The target is a DUF4829 domain-containing protein from Flavobacterium.

Target sequence: MKYILITLLPILILFSSCKDQTKNNHFDITPEKIDFEKEIMNDIFLKIVDTVSFKQMYLPSPKHTEKSTEAQDTIKRVIMVDSVYAVDNELINQLEEFYDTKITLPNNKPGYKFDYKIYSENKTYNFIEASEAKLDSIWNVNPNNVNGIIYFSRIQFDDNIKFGALSVGFGAGPKAGRGFIIFIKLKNNKWVIDKVTSIWVS

Starting antibody Fv, with each chain numbered sequentially: VH: QVQLVQSGSELKKPGASVKVSCKASGYHIHHYEMHWVRQAPGQGLEWMGWIFKLIGSITYADDFKGRFVFSLDTSVSTAYLQISSLKAEDTAVYYCARSSNINQAFLYWGQGTLVTVSS VL: DIVMTQSPLSLPVTPGEPASISCKSSQSLLNEDIAKYLLAWYLQKPGQSPQLLIYWASKRYSGVPDRFSGSGSGTDFTLKISRVEAEDVGVYYCKQDYKEHAFGQGTKLEIK

Predicted complex (target, then binder):
Amino acid sequence: MKYILITLLPILILFSSCKDQTKNNHFDITPEKIDFEKEIMNDIFLKIVDTVSFKQMYLPSPKHTEKSTEAQDTIKRVIMVDSVYAVDNELINQLEEFYDTKITLPNNKPGYKFDYKIYSENKTYNFIEASEAKLDSIWNVNPNNVNGIIYFSRIQFDDNIKFGALSVGFGAGPKAGRGFIIFIKLKNNKWVIDKVTSIWVS
Amino acid sequence: QVQLVQSGSELKKPGASVKVSCKASGYHIHHYEMHWVRQAPGQGLEWMGWIFKLIGSITYADDFKGRFVFSLDTSVSTAYLQISSLKAEDTAVYYCARSSNINQAFLYWGQGTLVTVSS
Amino acid sequence: DIVMTQSPLSLPVTPGEPASISCKSSQSLLNEDIAKYLLAWYLQKPGQSPQLLIYWASKRYSGVPDRFSGSGSGTDFTLKISRVEAEDVGVYYCKQDYKEHAFGQGTKLEIK
């Protein structure tokens, strides 16, 4: 009832009068539950971070076999998390090619601020928010000992919502950036990573 | 809709500096690489390098190390190319271009900024 | 550094006839992870910014007419125009995207 009035009000206001600058554009109305993608991220976000951060590729200086160094086990990696960006049309083409399917329902939703704080209980990562001030300093002084920054797109799904894809970037320094396409699939009512494809290195 | 709008043409004397701006709209400028491309009068395209502030990457092609500086100001969604100690051979059109995160091609280009350096 | 060599540098064409432009790289442009050659083609029409035509050697960018096609593998790449139209006049550039970026010298296509 009220949703129909809201939808009609913007149209009717455009025809009759629109005097409300109090409508703060685009942050009040998400009735279709942006949470669908966010809930899927509950299944896969930490697995994505494990995959793209290459923690196994960055061996600690003191190497102690199977036990890993004590400092490495007790010190969480600081990962800066940026906002989620919108789907690129090429991501849709990649999803179509990988799963041999046609996509008629593109994800046209805008980017959003990722709620990384709900993953704070993990034993490996301290997540912090990306900000302009932190971006300006992390590669010079690095006062928070940032180990890297992750950024990713919204998920493009196939029309049946059985498969999906997102692009993911990870930077650990000026010459340590990588980009990926991550394909995901629904398996036993949970979303899992199906394929990780490296698409660029800086 | 993604759009890159560059600052207007510049006429400079040798030894001066210039700062070309490239204002982005339709996306968040720090999520993507911003590239700079030079085209001297009657010549081909030269890739100058790129800036990707999110990962702290700034790369200059060999011929552009030194007097050429890339920067971003995310608060005004603008990339900058600064050229110091201008020489006559810096006379060119300078383009900004945004790459794709997927295919690395330059999908969006600014309209170009003519910098003329003459005494 | 990867050197890109285009030929011919000048290509006069009669309207309605085909055109073919060669681009050669000094090393392979294959990204093995995605099985794609990281080679793009651009057209710069007179007085305009460059515009993307082809990426990954053979993929037409959205909105590009199907008379444009790209092919090639390894180090040898070709852009073909099946029937040249007056609006196709300009300079064509290949660009490698494998190791940073580098343009070819350009091929000026003209109507004769």

All structures and binding outcomes here are computed rather than measured, and reflect a model's assessment of the interface.

## Mutant 1: heavy 30, 31 and 56

Heavy p.His30Tyr, p.His31Asn and p.Gly56Ile are expected to reduce affinity greatly relative to the starting design, which remains the reference. Heavy Tyr30 keeps a hydrogen bond to target Asp82, and heavy Ile56 gains packing. However, the shorter heavy Asn31 gives up hydrogen bonds to target Asp82 and Ser83, a loss that may outweigh the added packing.

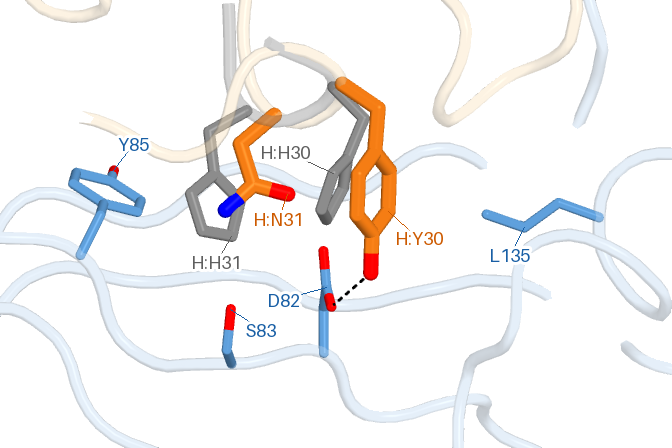
Heavy p.His31Asn and p.His30Tyr, with old side chains gray, new ones orange, and target Asp82, Ser83, Tyr85 and Leu135 blue. In every panel, a dashed line is a polar contact in that particular model; some don't hold up in repeat predictions, and the text doesn't count them.

## Mutant 2: heavy 32, 52 and 98

With heavy p.Tyr32Asn, p.Phe52Asn and p.Arg98Phe, predicted binding is weaker, and the reference stands. None of the new residues contacts the target steadily. Heavy Phe52 had rested against target Tyr151 and Trp200, and a small amide is probably a poor substitute beside these rings.

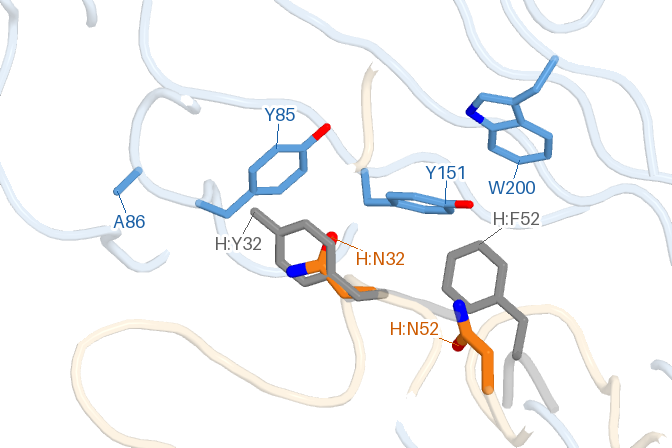
Heavy p.Phe52Asn and p.Tyr32Asn with target Tyr85, Ala86, Tyr151 and Trp200.

## Mutant 3: heavy 30 and 53, light 34

Heavy p.His30Arg and p.Lys53Arg with light p.Ile34Val are predicted to boost binding, giving a new reference. Heavy Arg30 replaces a hydrogen bond to target Asp82 with salt bridges to Asp82 and Glu132. Heavy Arg53 keeps the bridge to target Asp136 and also reaches Glu132, while light residue 34 moves from target Thr197 to Ile199. Arginine's broad, positive guanidinium group plausibly suits this acidic patch, although no edit is tested alone.

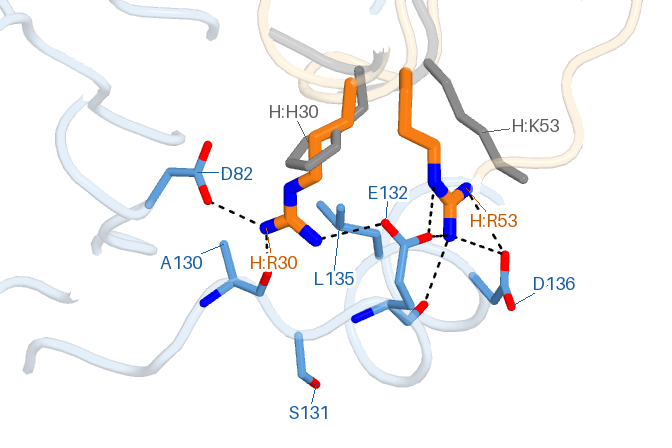
Heavy p.Lys53Arg and p.His30Arg with target Asp82, Glu132 and Asp136, the old binder superposed on the new pose.

## Mutant 4: heavy 54 and 98, light 31

Combining heavy p.Leu54Trp and p.Arg98Lys with light p.Asn31Tyr is predicted to be deleterious, so none is kept. Heavy Trp54 extends leucine's packing to target Glu132 and Leu135, but heavy Arg30 loses its bridge to that glutamate, perhaps through crowding. Light Tyr31 also trades a hydrogen bond to the backbone of target Ile199 for packing.

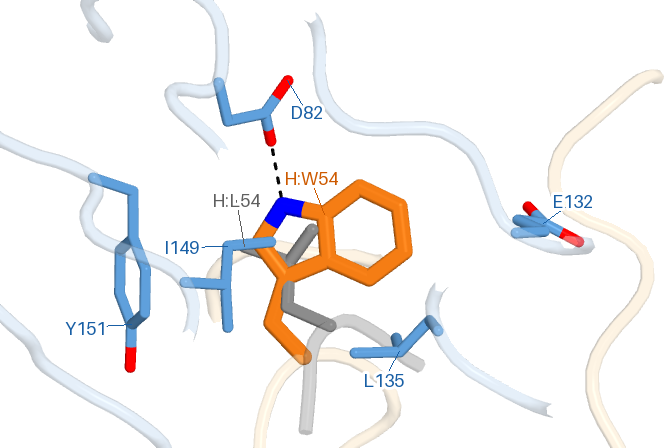
Heavy p.Leu54Trp among target Asp82, Glu132, Leu135, Ile149 and Tyr151.

## Mutant 5: heavy 55 and 57, light 55

Heavy p.Ile55Trp and p.Ser57Met with light p.Tyr55Glu are predicted to diminish binding and are discarded. Heavy Trp55 covers more surface, but the pose shifts, and heavy Met57 lacks serine's hydrogen bond to the backbone of target Pro174. Light Glu55 places a negative charge near target Glu90, where tyrosine had formed a hydrogen bond, so repulsion may contribute.

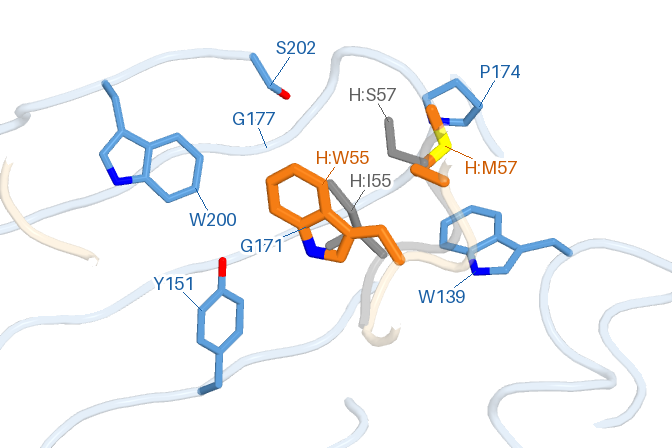
Heavy p.Ile55Trp and p.Ser57Met with target Tyr151, Gly171, Pro174 and Trp200.

## Mutant 6: heavy 50 and 59, light 56

Heavy p.Trp50Asn and p.Thr59Tyr with light p.Trp56Ser are predicted to be neutral, leaving the reference unchanged. Packing disappears between heavy residue 50 and target Ser202, and between light residue 56 and target Gln94. Heavy Tyr59 only grazes target Lys175. Neither tryptophan appears essential, though heavy Ile102 may compensate by meeting target Gln94.

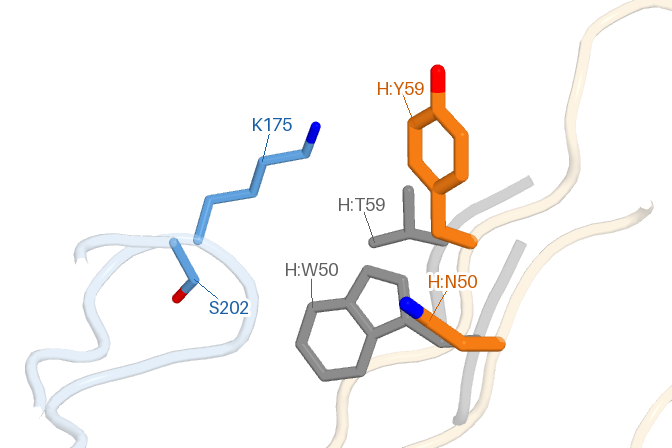
Heavy p.Thr59Tyr and p.Trp50Asn with target Lys175 and Ser202.

## Mutant 7: heavy 52 and 100, light 59

After heavy p.Phe52His and p.Ser100Lys with light p.Lys59Ile, predicted binding is much weaker, and the edits are dropped. Heavy His52 still lies against target Tyr151 and adds a hydrogen bond, while heavy Lys100 merely brushes the target. Light Ile59 forfeits a salt bridge to target Glu97. That loss, or the greater polarity at heavy 52, may matter, but the contacts do not fully explain so large a decline.

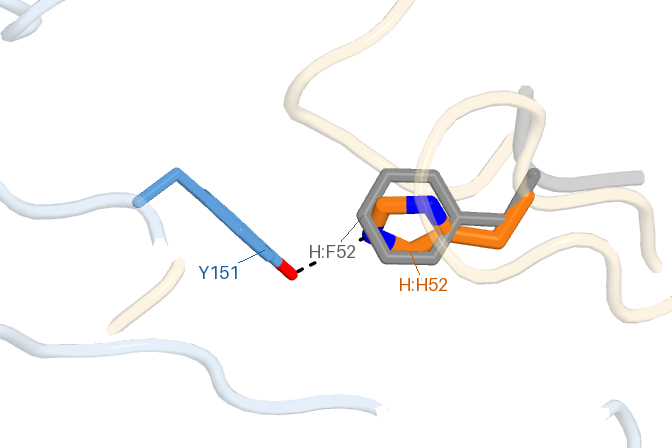
Heavy p.Phe52His beside target Tyr151.

## Mutant 8: heavy 31

Heavy p.His31Gln alone is expected to enhance affinity and joins the reference. Glutamine preserves histidine's hydrogen bonds to target Asp82 and Ser83, adding packing against the former and a bond to the latter's backbone. Its amide may reach partners that the shorter asparagine of mutant 1 cannot.

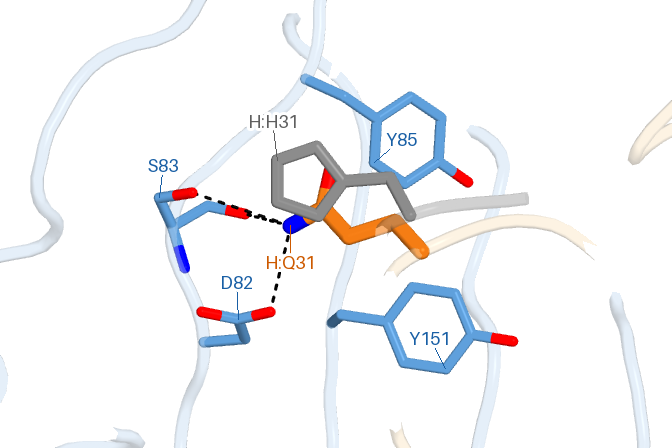
Heavy p.His31Gln with target Asp82, Ser83, Tyr85 and Tyr151.

## Mutant 9: heavy 30, 50 and 102

Heavy p.Arg30Lys, p.Trp50Asn and p.Ile102Arg are predicted to be strongly deleterious and are not retained. Heavy Lys30 bridges to target Asp82 but no longer to Glu132, and heavy Gln31 loses a hydrogen bond to target Ser83. Heavy Arg102 gains a salt bridge to target Glu90, yet leaves Leu91 and brings charge near the target's nonpolar Ile181 and Ile199, which may be costly. Heavy residue 50 has no stable contact in either design.

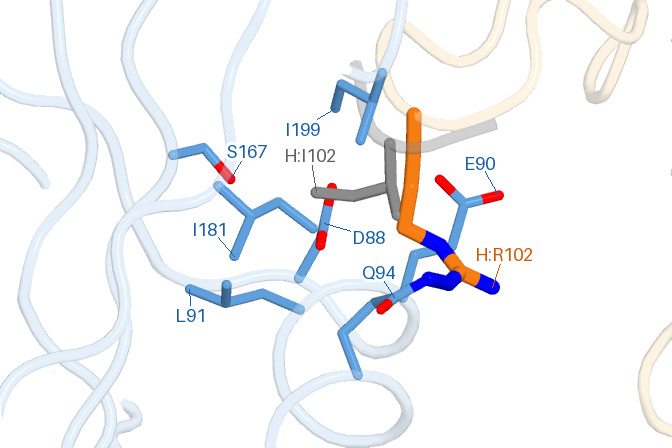
Heavy p.Ile102Arg with target Glu90, Leu91, Gln94, Ile181 and Ile199.

## Mutant 10: heavy 55 and 106, light 33

Heavy p.Ile55Leu and p.Phe106Val with light p.Asp33Glu are expected to reduce affinity sharply, so the reference holds. Heavy residue 55 moves from target Gly171 to Trp139, Gly173 and Pro174, and light Glu33 gains a salt bridge to target Arg178. Meanwhile, heavy Gln31 loses hydrogen bonds to target Asp82 and Ser83. Heavy residue 106 has no steady target contact, so shrinking it could act indirectly, by altering support for the loops.

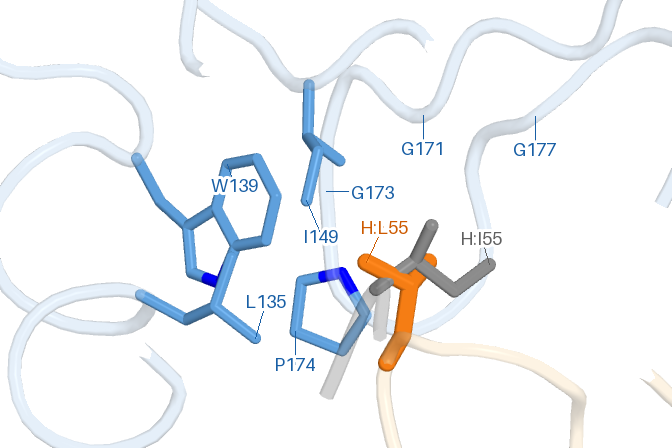
Heavy p.Ile55Leu with target Trp139, Gly171, Gly173 and Pro174.

## Mutant 11: light 31, 61 and 62

Light p.Asn31Ser, p.Tyr61Val and p.Ser62Gly make predicted binding far weaker and are set aside. Light Val61 loses most of tyrosine's contact with target Glu90, although the backbone of light Gly62 bonds to that residue. Light 31 remains disengaged. Heavy Ser57 also releases target Pro174, suggesting that the effects spread across the interface.

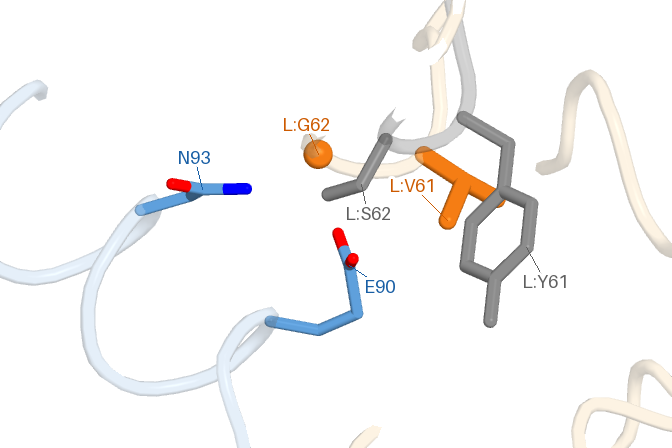
Light p.Ser62Gly and p.Tyr61Val with target Glu90 and Asn93.

## Mutant 12: heavy 28, 55 and 101

Heavy p.His28Glu, p.Ile55Leu and p.Asn101Phe are predicted to be beneficial, and all enter the reference. Heavy Phe101 exchanges asparagine's hydrogen bond to target Tyr85 for broad packing over the target's strands, including Tyr151, Gly169, Gly179, Ile199 and Trp200. Glycines, lacking side chains, may leave room for the ring. Heavy Glu28 makes no lasting contact, whereas heavy Leu55 stays on target Gly171, adds Ile149 and bonds through its backbone to Trp139. The same leucine sits differently in mutant 10, so its own contribution is uncertain.

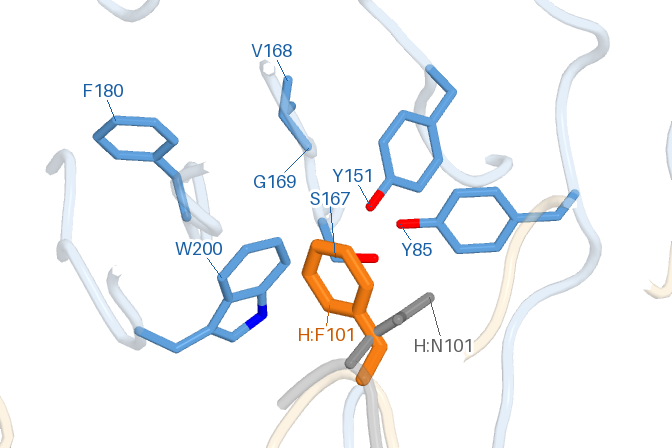
Heavy p.Asn101Phe with target Tyr85, Tyr151, Ser167, Gly169 and Trp200.

## Mutant 13: heavy 57

Heavy p.Ser57Phe leaves predicted binding essentially unchanged and is not adopted. A hydrogen bond to the backbone of target Pro174 gives way to packing against target Pro174, Lys175 and Ser202, while heavy Leu55 loses its bond to target Trp139. The gains and losses apparently cancel.

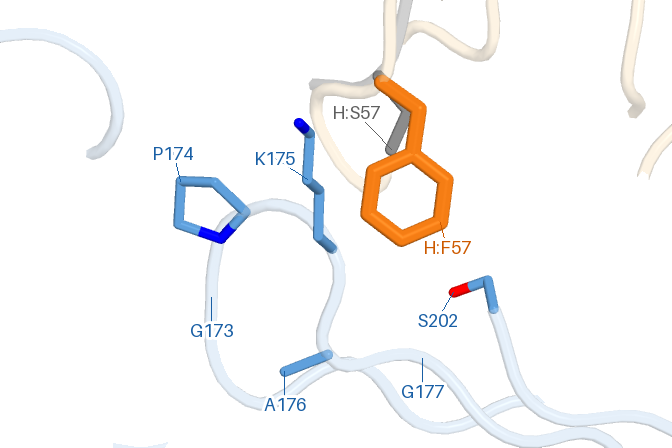
Heavy p.Ser57Phe with target Pro174, Lys175 and Ser202.

## Mutant 14: heavy 31, 101 and 103

Heavy p.Gln31Arg, p.Phe101Ile and p.Asn103Ser are predicted to diminish binding, and the reference stays. The pose shifts, with heavy Ile101 lying against target Asp88, Glu90 and Leu91 instead of the strands, where its branched shape may fit poorly. Heavy Ile102 loses its own packing against target Glu90 and Leu91. Heavy Arg31 forms a salt bridge to target Asp82, and heavy 103 remains peripheral.

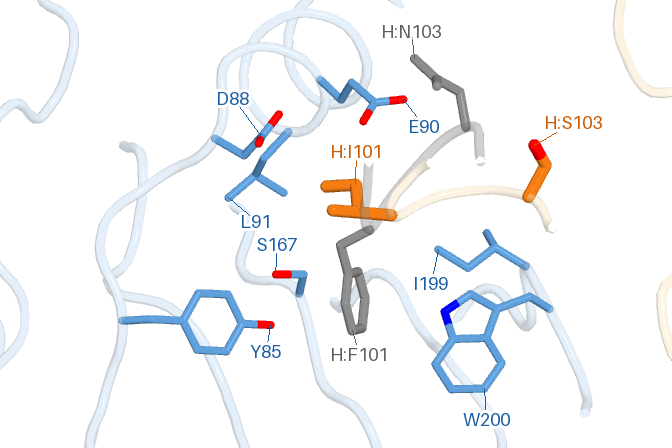
Heavy p.Phe101Ile and p.Asn103Ser with target Asp88, Glu90, Leu91 and Trp200.

## Mutant 15: heavy 27, 52 and 101

Together, heavy p.Tyr27Phe, p.Phe52Leu and p.Phe101Met are predicted to be neutral and do not replace the reference. Heavy Met101 covers less of the strands but keeps target Tyr151 and the backbone bond to Trp200, and adds Tyr85. Heavy Leu52 only skims target Tyr151, and heavy 27 stays uninvolved. An aromatic ring thus seems dispensable at heavy 52 and 101 given a suitable nonpolar replacement.

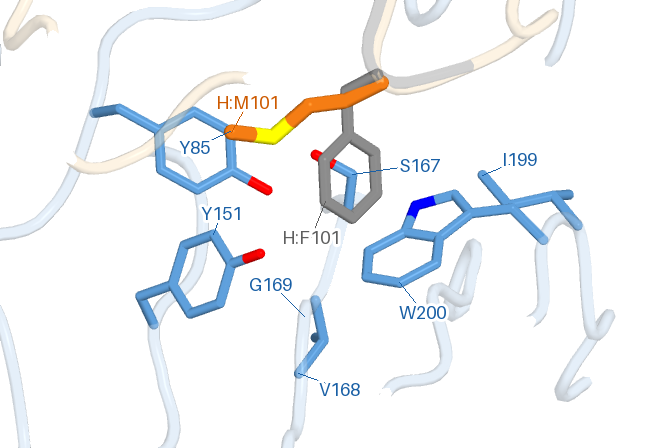
Heavy p.Phe101Met with target Tyr85, Tyr151, Ile199 and Trp200.

## What the predictions favor

Mutant 12 is the best design overall, with far stronger predicted binding than the start and a confidently modelled interface. It carries heavy p.His28Glu, p.His30Arg, p.His31Gln, p.Lys53Arg, p.Ile55Leu and p.Asn101Phe, with light p.Ile34Val.

Final sequence: VH: QVQLVQSGSELKKPGASVKVSCKASGYEIRQYEMHWVRQAPGQGLEWMGWIFRLLGSITYADDFKGRFVFSLDTSVSTAYLQISSLKAEDTAVYYCARSSFINQAFLYWGQGTLVTVSS VL: DIVMTQSPLSLPVTPGEPASISCKSSQSLLNEDVAKYLLAWYLQKPGQSPQLLIYWASKRYSGVPDRFSGSGSGTDFTLKISRVEAEDVGVYYCKQDYKEHAFGQGTKLEIK

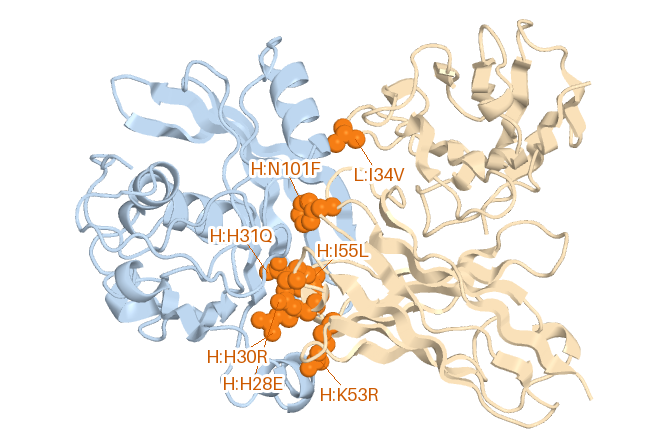
The final complex, with the target pale blue, the binder pale orange and side chains that differ from the start as orange spheres.

The predictions favor arginines at heavy 30 and 53 against the target's acidic Asp82, Glu132 and Asp136, with glutamine at heavy 31 bonding to target Asp82 and Ser83. Only the glutamine's benefit is isolated; the other preferences are inferred from combined edits. Around target Tyr151 and the neighboring strands, nonpolar side chains are preferred: phenylalanine or methionine at heavy 101, phenylalanine or leucine at heavy 52, leucine at heavy 54 and isoleucine at heavy 102. On the light chain, the models favor keeping Tyr55 and Tyr61 near target Glu90, and lysine near target Glu97. Heavy 50 and 57 and light 56 tolerate the changes tried.

The predictions argue against shortening heavy 31, placing polar residues at heavy 52 or 102, introducing tryptophan at heavy 54 or 55, and setting an acid beside target Glu90. Above all, they disfavor gaining contacts at the expense of the polar network around heavy 30 and 31.